# Shaping an antibody interface on Rothia regucalcin

The starting design is an antibody Fv modelled against regucalcin from Rothia. Its heavy chain lies across a polar, partly acidic surface, while its light chain covers a more hydrophobic patch.

Target: MSTNENLTSAEIIKRFNHFYDCWLDSITITYAKGTAVRLRFCAVDRNHVDGGWEKAATDDVWRYVTVTLEDISDYRVQGPFISICSGVHVLERDGKIGLDIEGDNDNPETFEDIAEADIYFIAESATWELGPLGVHCCEGT

Starting design: VH: QVQLQQSDAELVKPGASVKISCKASGYNLRLGYVHWAKQKPEQGLEWIGYIDSSNGEAKYNEKFKGKATLTADKSSSTAYMQLNSLTSEDSAVYFCKRGLKGHWGQGTTLTVSS VL: DIQMTQSPASLSVSVGETVTITCRASENVGLWLAWYQQKQGKSPQLLVYAASILADGVPSRFSGSGSGTQYSLKINSLQSEDFGSYYCQHQYRAPFTFGGGTRLEIK

Structure prediction before any mutation:
């Protein structure tokens, strides 16, 4: 049953403009009940914004966006610090999901393409959650 | 690393228009946001605007509204800036840049001369 | 519009010296501040983003600091390849204005 609470990866990627120029707040990996990964972004919600960054600064249109990836079968977290994210790619195929951060291939067609990125995750499921509007990302005020 | 390739230098007459291209080189690249800046000889940088390549929305520095028009073609990974009603004040190097952390294009020199 | 006031406009120094370049924003721009290096005849290159985070490949002798309205770029132990122009830019709200620039010259 489809509801507003069941956001697909495709809908999220479009809504948050592929996470270009957003803030990657955290990556959390847990092992207690299988391997799970939680990624938290702070990004402009395009469903509430005309004009991108300009609106976000004045209209409280930024929000936290969290994905929980469960039953990880493969992953890598390598490379330099990433506070400003320059894009995320998602591939859903054969009942699995692949996600990379800043991968060079903007149109991955295989999980091998996803795995070329310095930071990627292959999981059995993804659950997306939206935080409240009006967060102040990057605590600079 | 994504490279941005800008079109060649232009020599044009006052009153003409020019269209500068900025192509992302690489395999199947999305543009994201493409920013444009102007730099006159021996002077600083001016921000012109950006184009959101996903929906075609542009934002402009008020100084450049009516002068510059920003567009993007997703299928070719190319952003464009058209400059209209050229005068000698438009003679400069113009740069494109992909996103906040991206590399700059090599620059396109525009010379407006009678 | 948010104005960026950059100082000094020029600076003559020797290799091995330490330099600090400053930018002041007319409004709080938080951590949305970048620094660029531009060598004569070349495109700008990103040095620092998010006020303090070094771009990939930038030597550790560079550092950025600040928040709110006051920001600094520090270059320790200058090398011959560090001479050129430096610009700050805020990335908080359009228009994303640049500072006026600092020309760093060999004494």
């Amino acid at each position: 049953m489809s509801t507003n609470e069941n956001l697909t990866s495709a809908e999220i990627i479009k809504r948050f403009n592929h996470f270009y120029d957003c803030w990657l707040d955290s990556i959390t990996i847990t092992y207690a009940k299988g391997t799970a990964v939680r990624l938290r972004f702070c990004a402009v919600d395009r469903n509430h914004v005309d004009g991108g960054w300009e609106k976000a600064a004045t209209d409280d249109v930024w929000r936290y966006v969290t994905v929980t990836l469960e039953d990880i079968s493969d992953y890598r977290v390598q490379g330099p610090f990433i506070s400003i994210c320059s894009g995320v790619h998602v591939l859903e195929r054969d009942g699995k999901i692949g996600l990379d951060i800043e991968g060079d291939n903007d149109n991955p067609e295989t999980f091998e393409d996803i795995a070329e990125a310095d930071i990627y995750f292959i999981a059995e499921s993804a659950t997306w959650e939206l935080g409240p509007l009006g967060v102040h990302c990057c605590e600079g005020t | 690393q994504v490279q941005l390739q800008q079109s060649d230098a232009e020599l044009v007459k006052p009153g003409a228009s020019v269209k500068i291209s900025c192509k992302a080189s690489g395999y199947n690249l999305r543009l994201g946001y493409v920013h444009w800046a102007k730099q006159k000889p021996e002077q600083g940088l001016e921000w012109i605007g950006y184009i959101d390549s996903s929906n075609g929305e542009a934002k402009y520095n008020e100084k450049f509204k009516g002068k510059a028009t920003l567009t993007a073609d997703k299928s070719s990974s190319t952003a464009y800036m058209q400059l209209n009603s050229l005068t000698s004040e438009d003679s400069a190097v113009y740069f494109c840049k992909r996103g906040l952390k991206g590399h700059w294009g090599q620059g396109t020199t525009l010379t407006v001369s009678s | 519009d948010i104005q960026m006031t950059q100082s000094p406009a020029s600076l003559s120094v020797s290799v091995g010296e330490t330099v600090t370049i400053t930018c002041r924003a007319s409004e709080n721009v938080g951590l949305w501040l970048a620094w660029y290096q531009q060598k004569q005849g070349k495109s700008p290159q990103l040095l620092v983003y998010a006020a303090s985070i070094l771009a990939d490949g930038v030597p550790s002798r560079f550092s950025g600091s600040g928040s709110g309205t006051q920001y600094s770029l520090k270059i320790n132990s200058l090398q011959s390849e560090d001479f050129g122009s430096y610009y700050c830019q805020h990335q908080y709200r359009a228009p994303f204005t640049f500072g006026g620039g600092t020309r760093l010259e060999i004494k």

Numbering is sequential along each chain, and antibody residues are marked heavy-chain or light-chain. All structures and outcomes come from computational prediction of the interface, and none has been checked by experiment.

## The heavy-chain loops and the light-chain rim

Problem: Heavy-chain L29 grazes target D104 and D106, and heavy-chain G99 just reaches target D21. What follows from heavy-chain L29V with G99N?

Solution: The variant scores above the start and becomes the working design. The asparagine packs against target Y20 and D21 and the valine stays peripheral, while some packing on target N107 and W53 is lost elsewhere. Filling the space beside the former glycine plausibly helps, but neither replacement is tested alone.

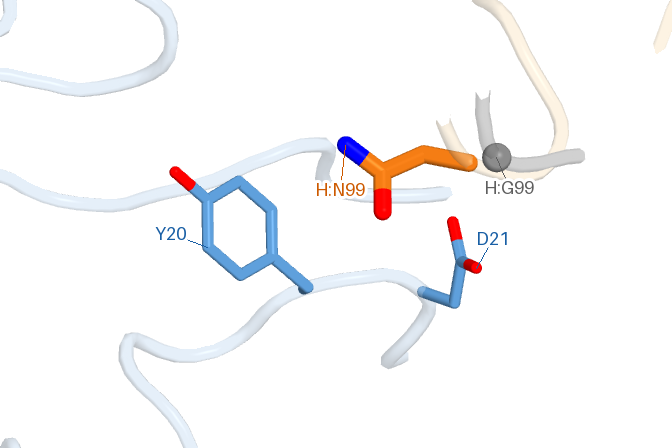
Heavy-chain G99N beside target Y20 and D21, with the old residue gray, the new one orange and the target blue. Only one of the repeated predictions is pictured each time, with dashes for its possible hydrogen bonds; the text goes by what most predictions agree on, which may be fewer bonds.

Problem: Heavy-chain G32 brushes target Y20. Light-chain L31 rests on target W23 and G140 and shares a backbone hydrogen bond with C138. How does heavy-chain G32Y with light-chain L31F fare?

Solution: It scores far below the working design, and no reliable pose emerges. Either ring may be too bulky for its site.

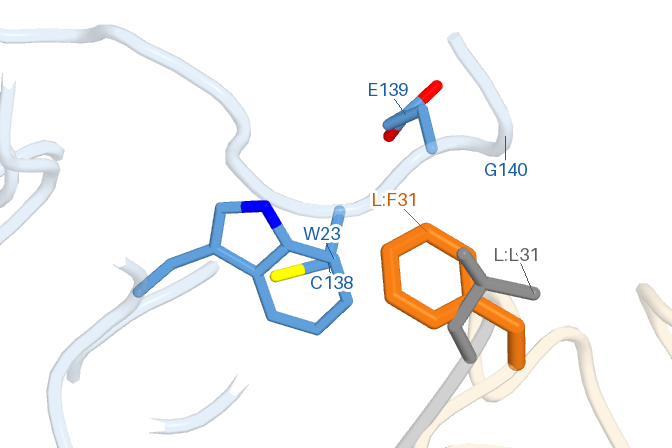
Light-chain L31F, overlaid on the earlier pose, near target W23, C138 and G140.

Problem: Heavy-chain L100 packs against target D21 and hydrogen-bonds to it through its own backbone. Heavy-chain K101 forms a salt bridge with target E102, lies against I84 and bonds to that residue's backbone. What do heavy-chain L100I and K101Y do together?

Solution: They are computed to be strongly unfavorable, leaving the antibody's placement uncertain. Tyrosine cannot supply lysine's positive charge, a likely cost, though the isoleucine could contribute.

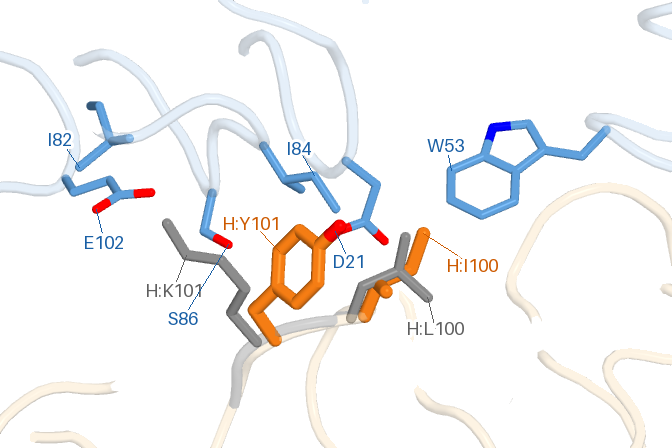
Heavy-chain L100I and K101Y, overlaid on the earlier pose, near target D21, I84 and E102.

Problem: Heavy-chain Y50 skims target W53, and heavy-chain D52 forms a salt bridge with target R46. What happens with heavy-chain Y50W and D52Y?

Solution: This variant scores far below the working design and cannot be placed with confidence. Removing the arginine's charge partner may be responsible, as may crowding by larger side chains.

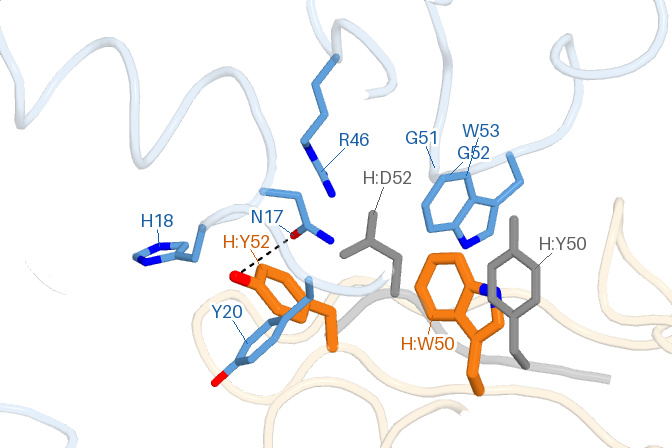
Heavy-chain Y50W and D52Y near target R46 and W53.

Problem: Heavy-chain L100 sits on target D21. What does L100V do alone?

Solution: It scores level with the working design and is not kept. Valine preserves the packing and backbone bond to target D21 and also meets I84, while heavy-chain R30 gains packing on target D106. A bond made through the backbone probably leaves some freedom in the side chain.

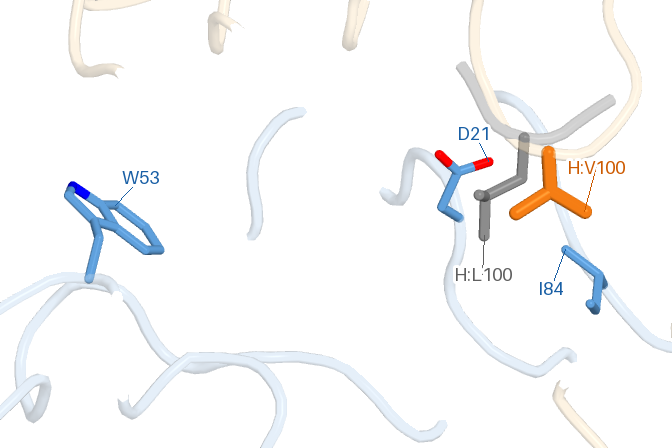
Heavy-chain L100V among target D21, W53 and I84.

## The first heavy-chain loop

Problem: Heavy-chain N28 makes only glancing contact with target N107. What is the effect of N28L?

Solution: The replacement is computed to be highly unfavorable, with no dependable pose. So faint a contact does not explain this, although leucine may be a poor match for the polar target loop.

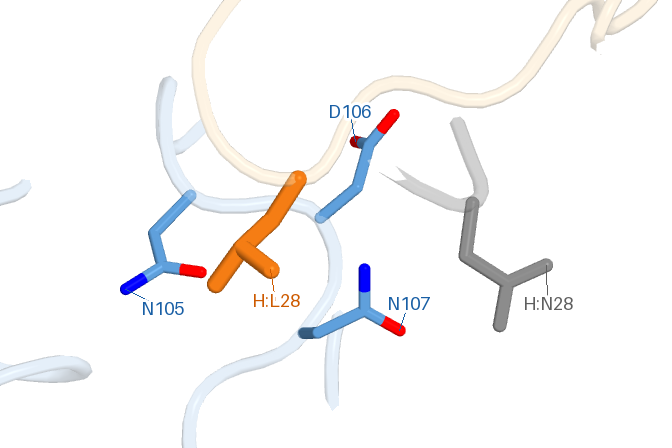
Heavy-chain N28L, overlaid on the earlier pose, beside target N105, D106 and N107.

Problem: Heavy-chain Y33 hydrogen-bonds to target N17 and lies against Y20 and D21. How does Y33M compare?

Solution: It scores far below the working design, and the model settles on no trustworthy arrangement. Methionine lacks both the hydroxyl and the flat ring, so one or both probably matter.

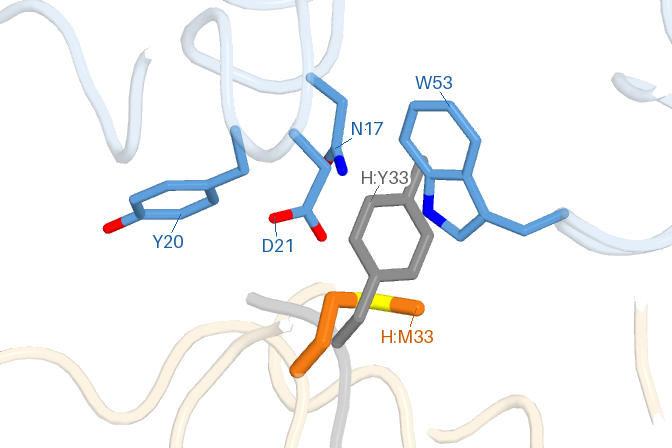
Heavy-chain Y33M near target N17, Y20 and D21.

## Around the target's aromatic residues

Problem: Light-chain W32 nestles among target W23, W62, I84 and C138. What comes of W32L?

Solution: The variant is computed to be strongly unfavorable. Of those partners, leucine retains only W23, and heavy-chain Y33 loses its packing on target D21. New heavy-chain contacts with target N105 and N107 apparently cannot make up for the broad indole ring that spans this patch.

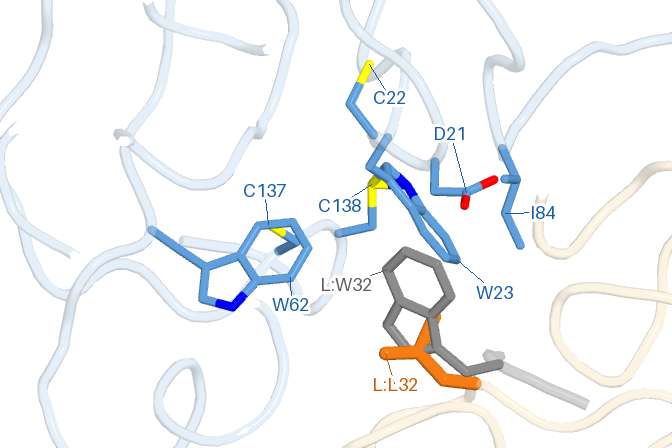
Light-chain W32L among target W23, W62, I84 and C138.

Problem: Light-chain Q91 lightly touches target I84. What does Q91L change?

Solution: It is computed to be about neutral, so glutamine stays. Leucine grazes target W53, heavy-chain Y33 gains packing there, and light-chain A50 loses its packing on target I84. These shifts may cancel.

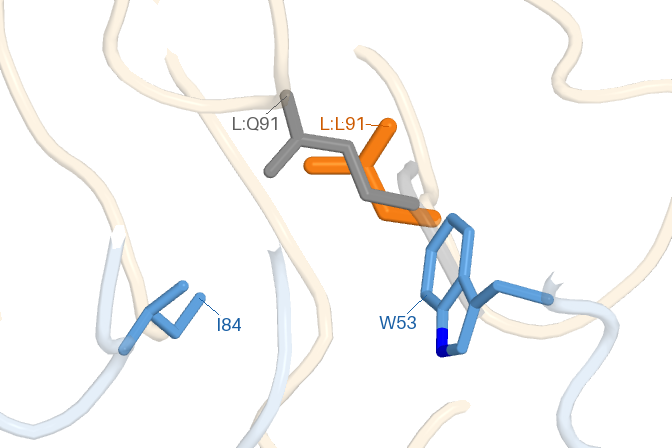
Light-chain Q91L near target W53 and I84.

Problem: Heavy-chain Y33 engages target N17, Y20 and D21, and heavy-chain K101 engages target I84 and E102. What if Y33Q and K101Y are combined?

Solution: The pair scores far below the working design, without a credible pose. Losing the ring, the salt bridge or both could account for it. Heavy-chain K101Y has again come with another replacement, so its own cost is unknown.

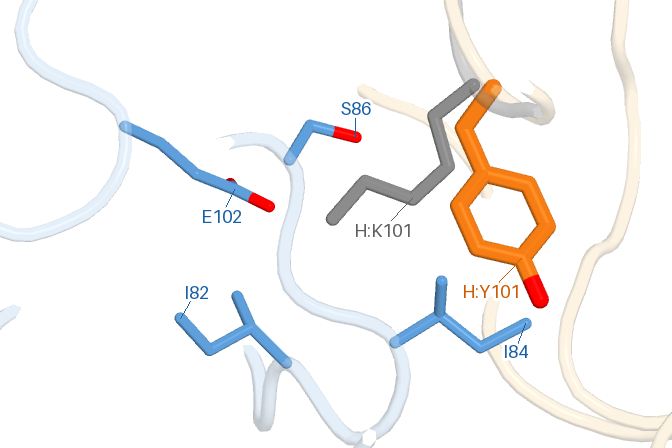
Heavy-chain K101Y, overlaid on the earlier pose, near target I84, S86 and E102.

Problem: Heavy-chain G32 scarcely reaches target Y20. How does G32S fare?

Solution: The score is essentially unchanged, and glycine is retained. Serine packs against target Y20, and heavy-chain Y27 and N28 pick up contacts with target N105. There seems to be room for a small side chain, but little benefit.

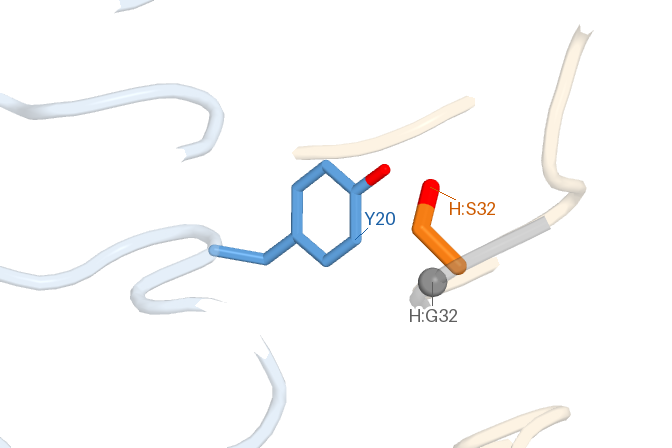
Heavy-chain G32S beside target Y20.

## The edges of the interface

Problem: Heavy-chain V29 and light-chain Q91 make marginal contact with target D106 and I84, respectively. What results from heavy-chain V29K with light-chain Q91F?

Solution: The combination is computed to be very unfavorable. The lysine meets target D104, and both the phenylalanine and heavy-chain Y33 meet target W53. However, heavy-chain R30 loses its packing on target H18 and its bond to the D106 backbone. The larger side chains may displace more useful contacts than they create.

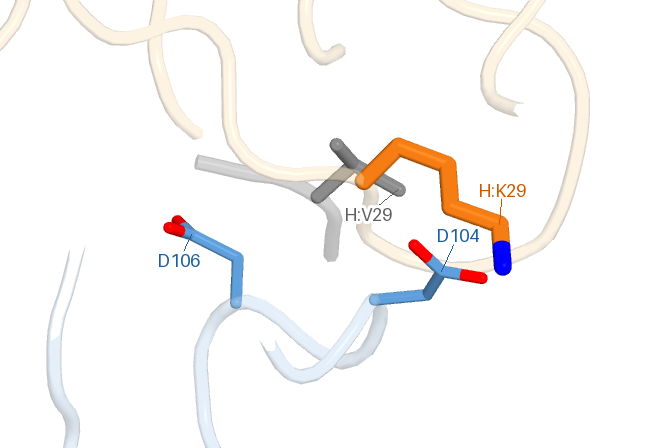
Heavy-chain V29K near target D104 and D106, with the earlier antibody overlaid on the new pose.

Problem: Light-chain Y49, a framework residue, hydrogen-bonds to the backbone of target F81 and leans on I84. What does Y49T do?

Solution: It scores above the working design and is carried forward. Threonine gives up the hydrogen bond and only brushes target I84, so its contacts do not explain the gain. Perhaps a smaller side chain lets the neighboring loops settle better.

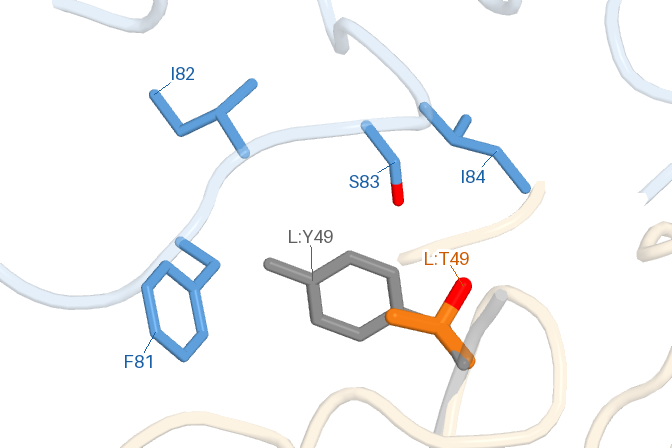
Light-chain Y49T beside target F81, S83 and I84.

Problem: In the updated working design, heavy-chain Y50 packs against target W53 and hydrogen-bonds to its backbone and to E54. How does Y50L compare?

Solution: The two score about the same, and tyrosine remains. Leucine keeps the contact with target W53 without the hydrogen bonds, suggesting that hydrophobic packing is enough here.

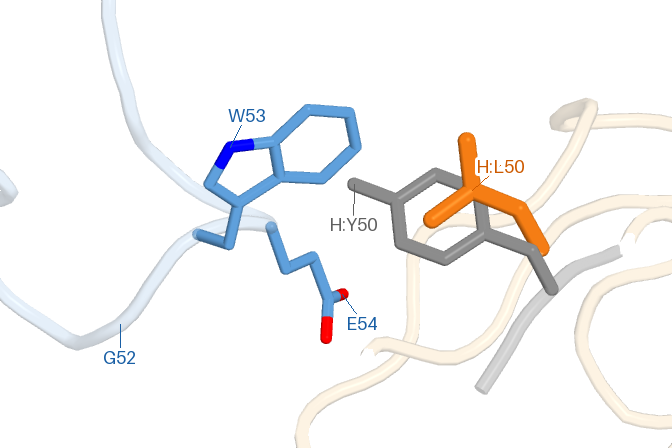
Heavy-chain Y50L near target G52, W53 and E54.

Problem: Heavy-chain N28 now rests on target N107 and bonds to it through its own backbone. Light-chain L31 still meets target W23, G140 and C138. What follows from heavy-chain N28A with light-chain L31I?

Solution: The variant scores far below the working design. Alanine still touches target N107 but loses the hydrogen bond, and isoleucine keeps only target W23. Both lost bonds involve the antibody's backbone, so the replacements may shift their loops, though their effects cannot be separated.

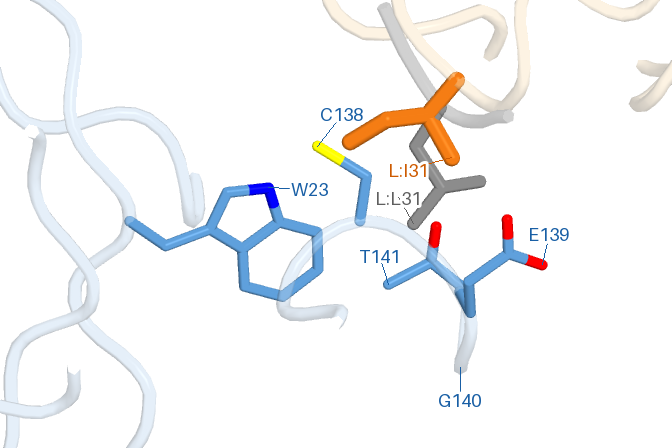
Light-chain L31I near target W23, C138 and G140.

## The whole interface

The best design carries heavy-chain L29V and G99N with light-chain Y49T. It scores far above the start, and its interface is predicted with confidence.

Final design: VH: QVQLQQSDAELVKPGASVKISCKASGYNVRLGYVHWAKQKPEQGLEWIGYIDSSNGEAKYNEKFKGKATLTADKSSSTAYMQLNSLTSEDSAVYFCKRNLKGHWGQGTTLTVSS VL: DIQMTQSPASLSVSVGETVTITCRASENVGLWLAWYQQKQGKSPQLLVTAASILADGVPSRFSGSGSGTQYSLKINSLQSEDFGSYYCQHQYRAPFTFGGGTRLEIK

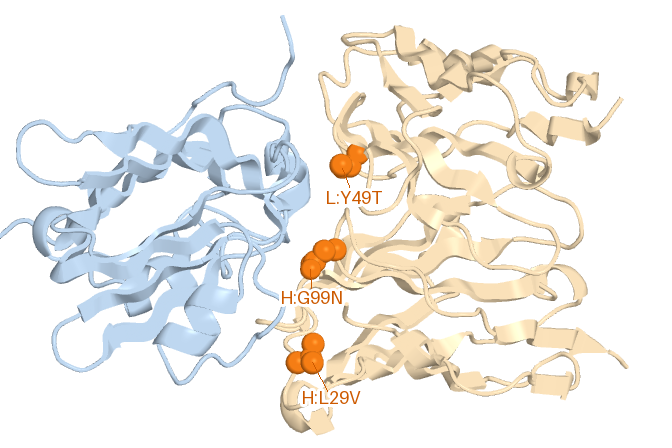
The final complex, with the target pale blue, the antibody pale orange and the side chains that differ from the start as orange spheres.

The predictions favor a broad aromatic at light-chain 32 across target W23, W62, I84 and C138, tyrosine at heavy-chain 33 against target N17, Y20 and D21, and asparagine at heavy-chain 28 beside target N107. On the weaker evidence of paired replacements, they also favor complementary charges, with heavy-chain D52 facing target R46 and heavy-chain K101 facing target E102, along with light-chain L31 and the heavy-chain V29 and N99 combination.

Threonine is preferred to tyrosine at light-chain 49, while heavy-chain 50 and 100 tolerate smaller hydrophobic side chains. The predictions argue against removing the aromatic anchors, trading salt bridges for rings, or adding bulk at several positions at once.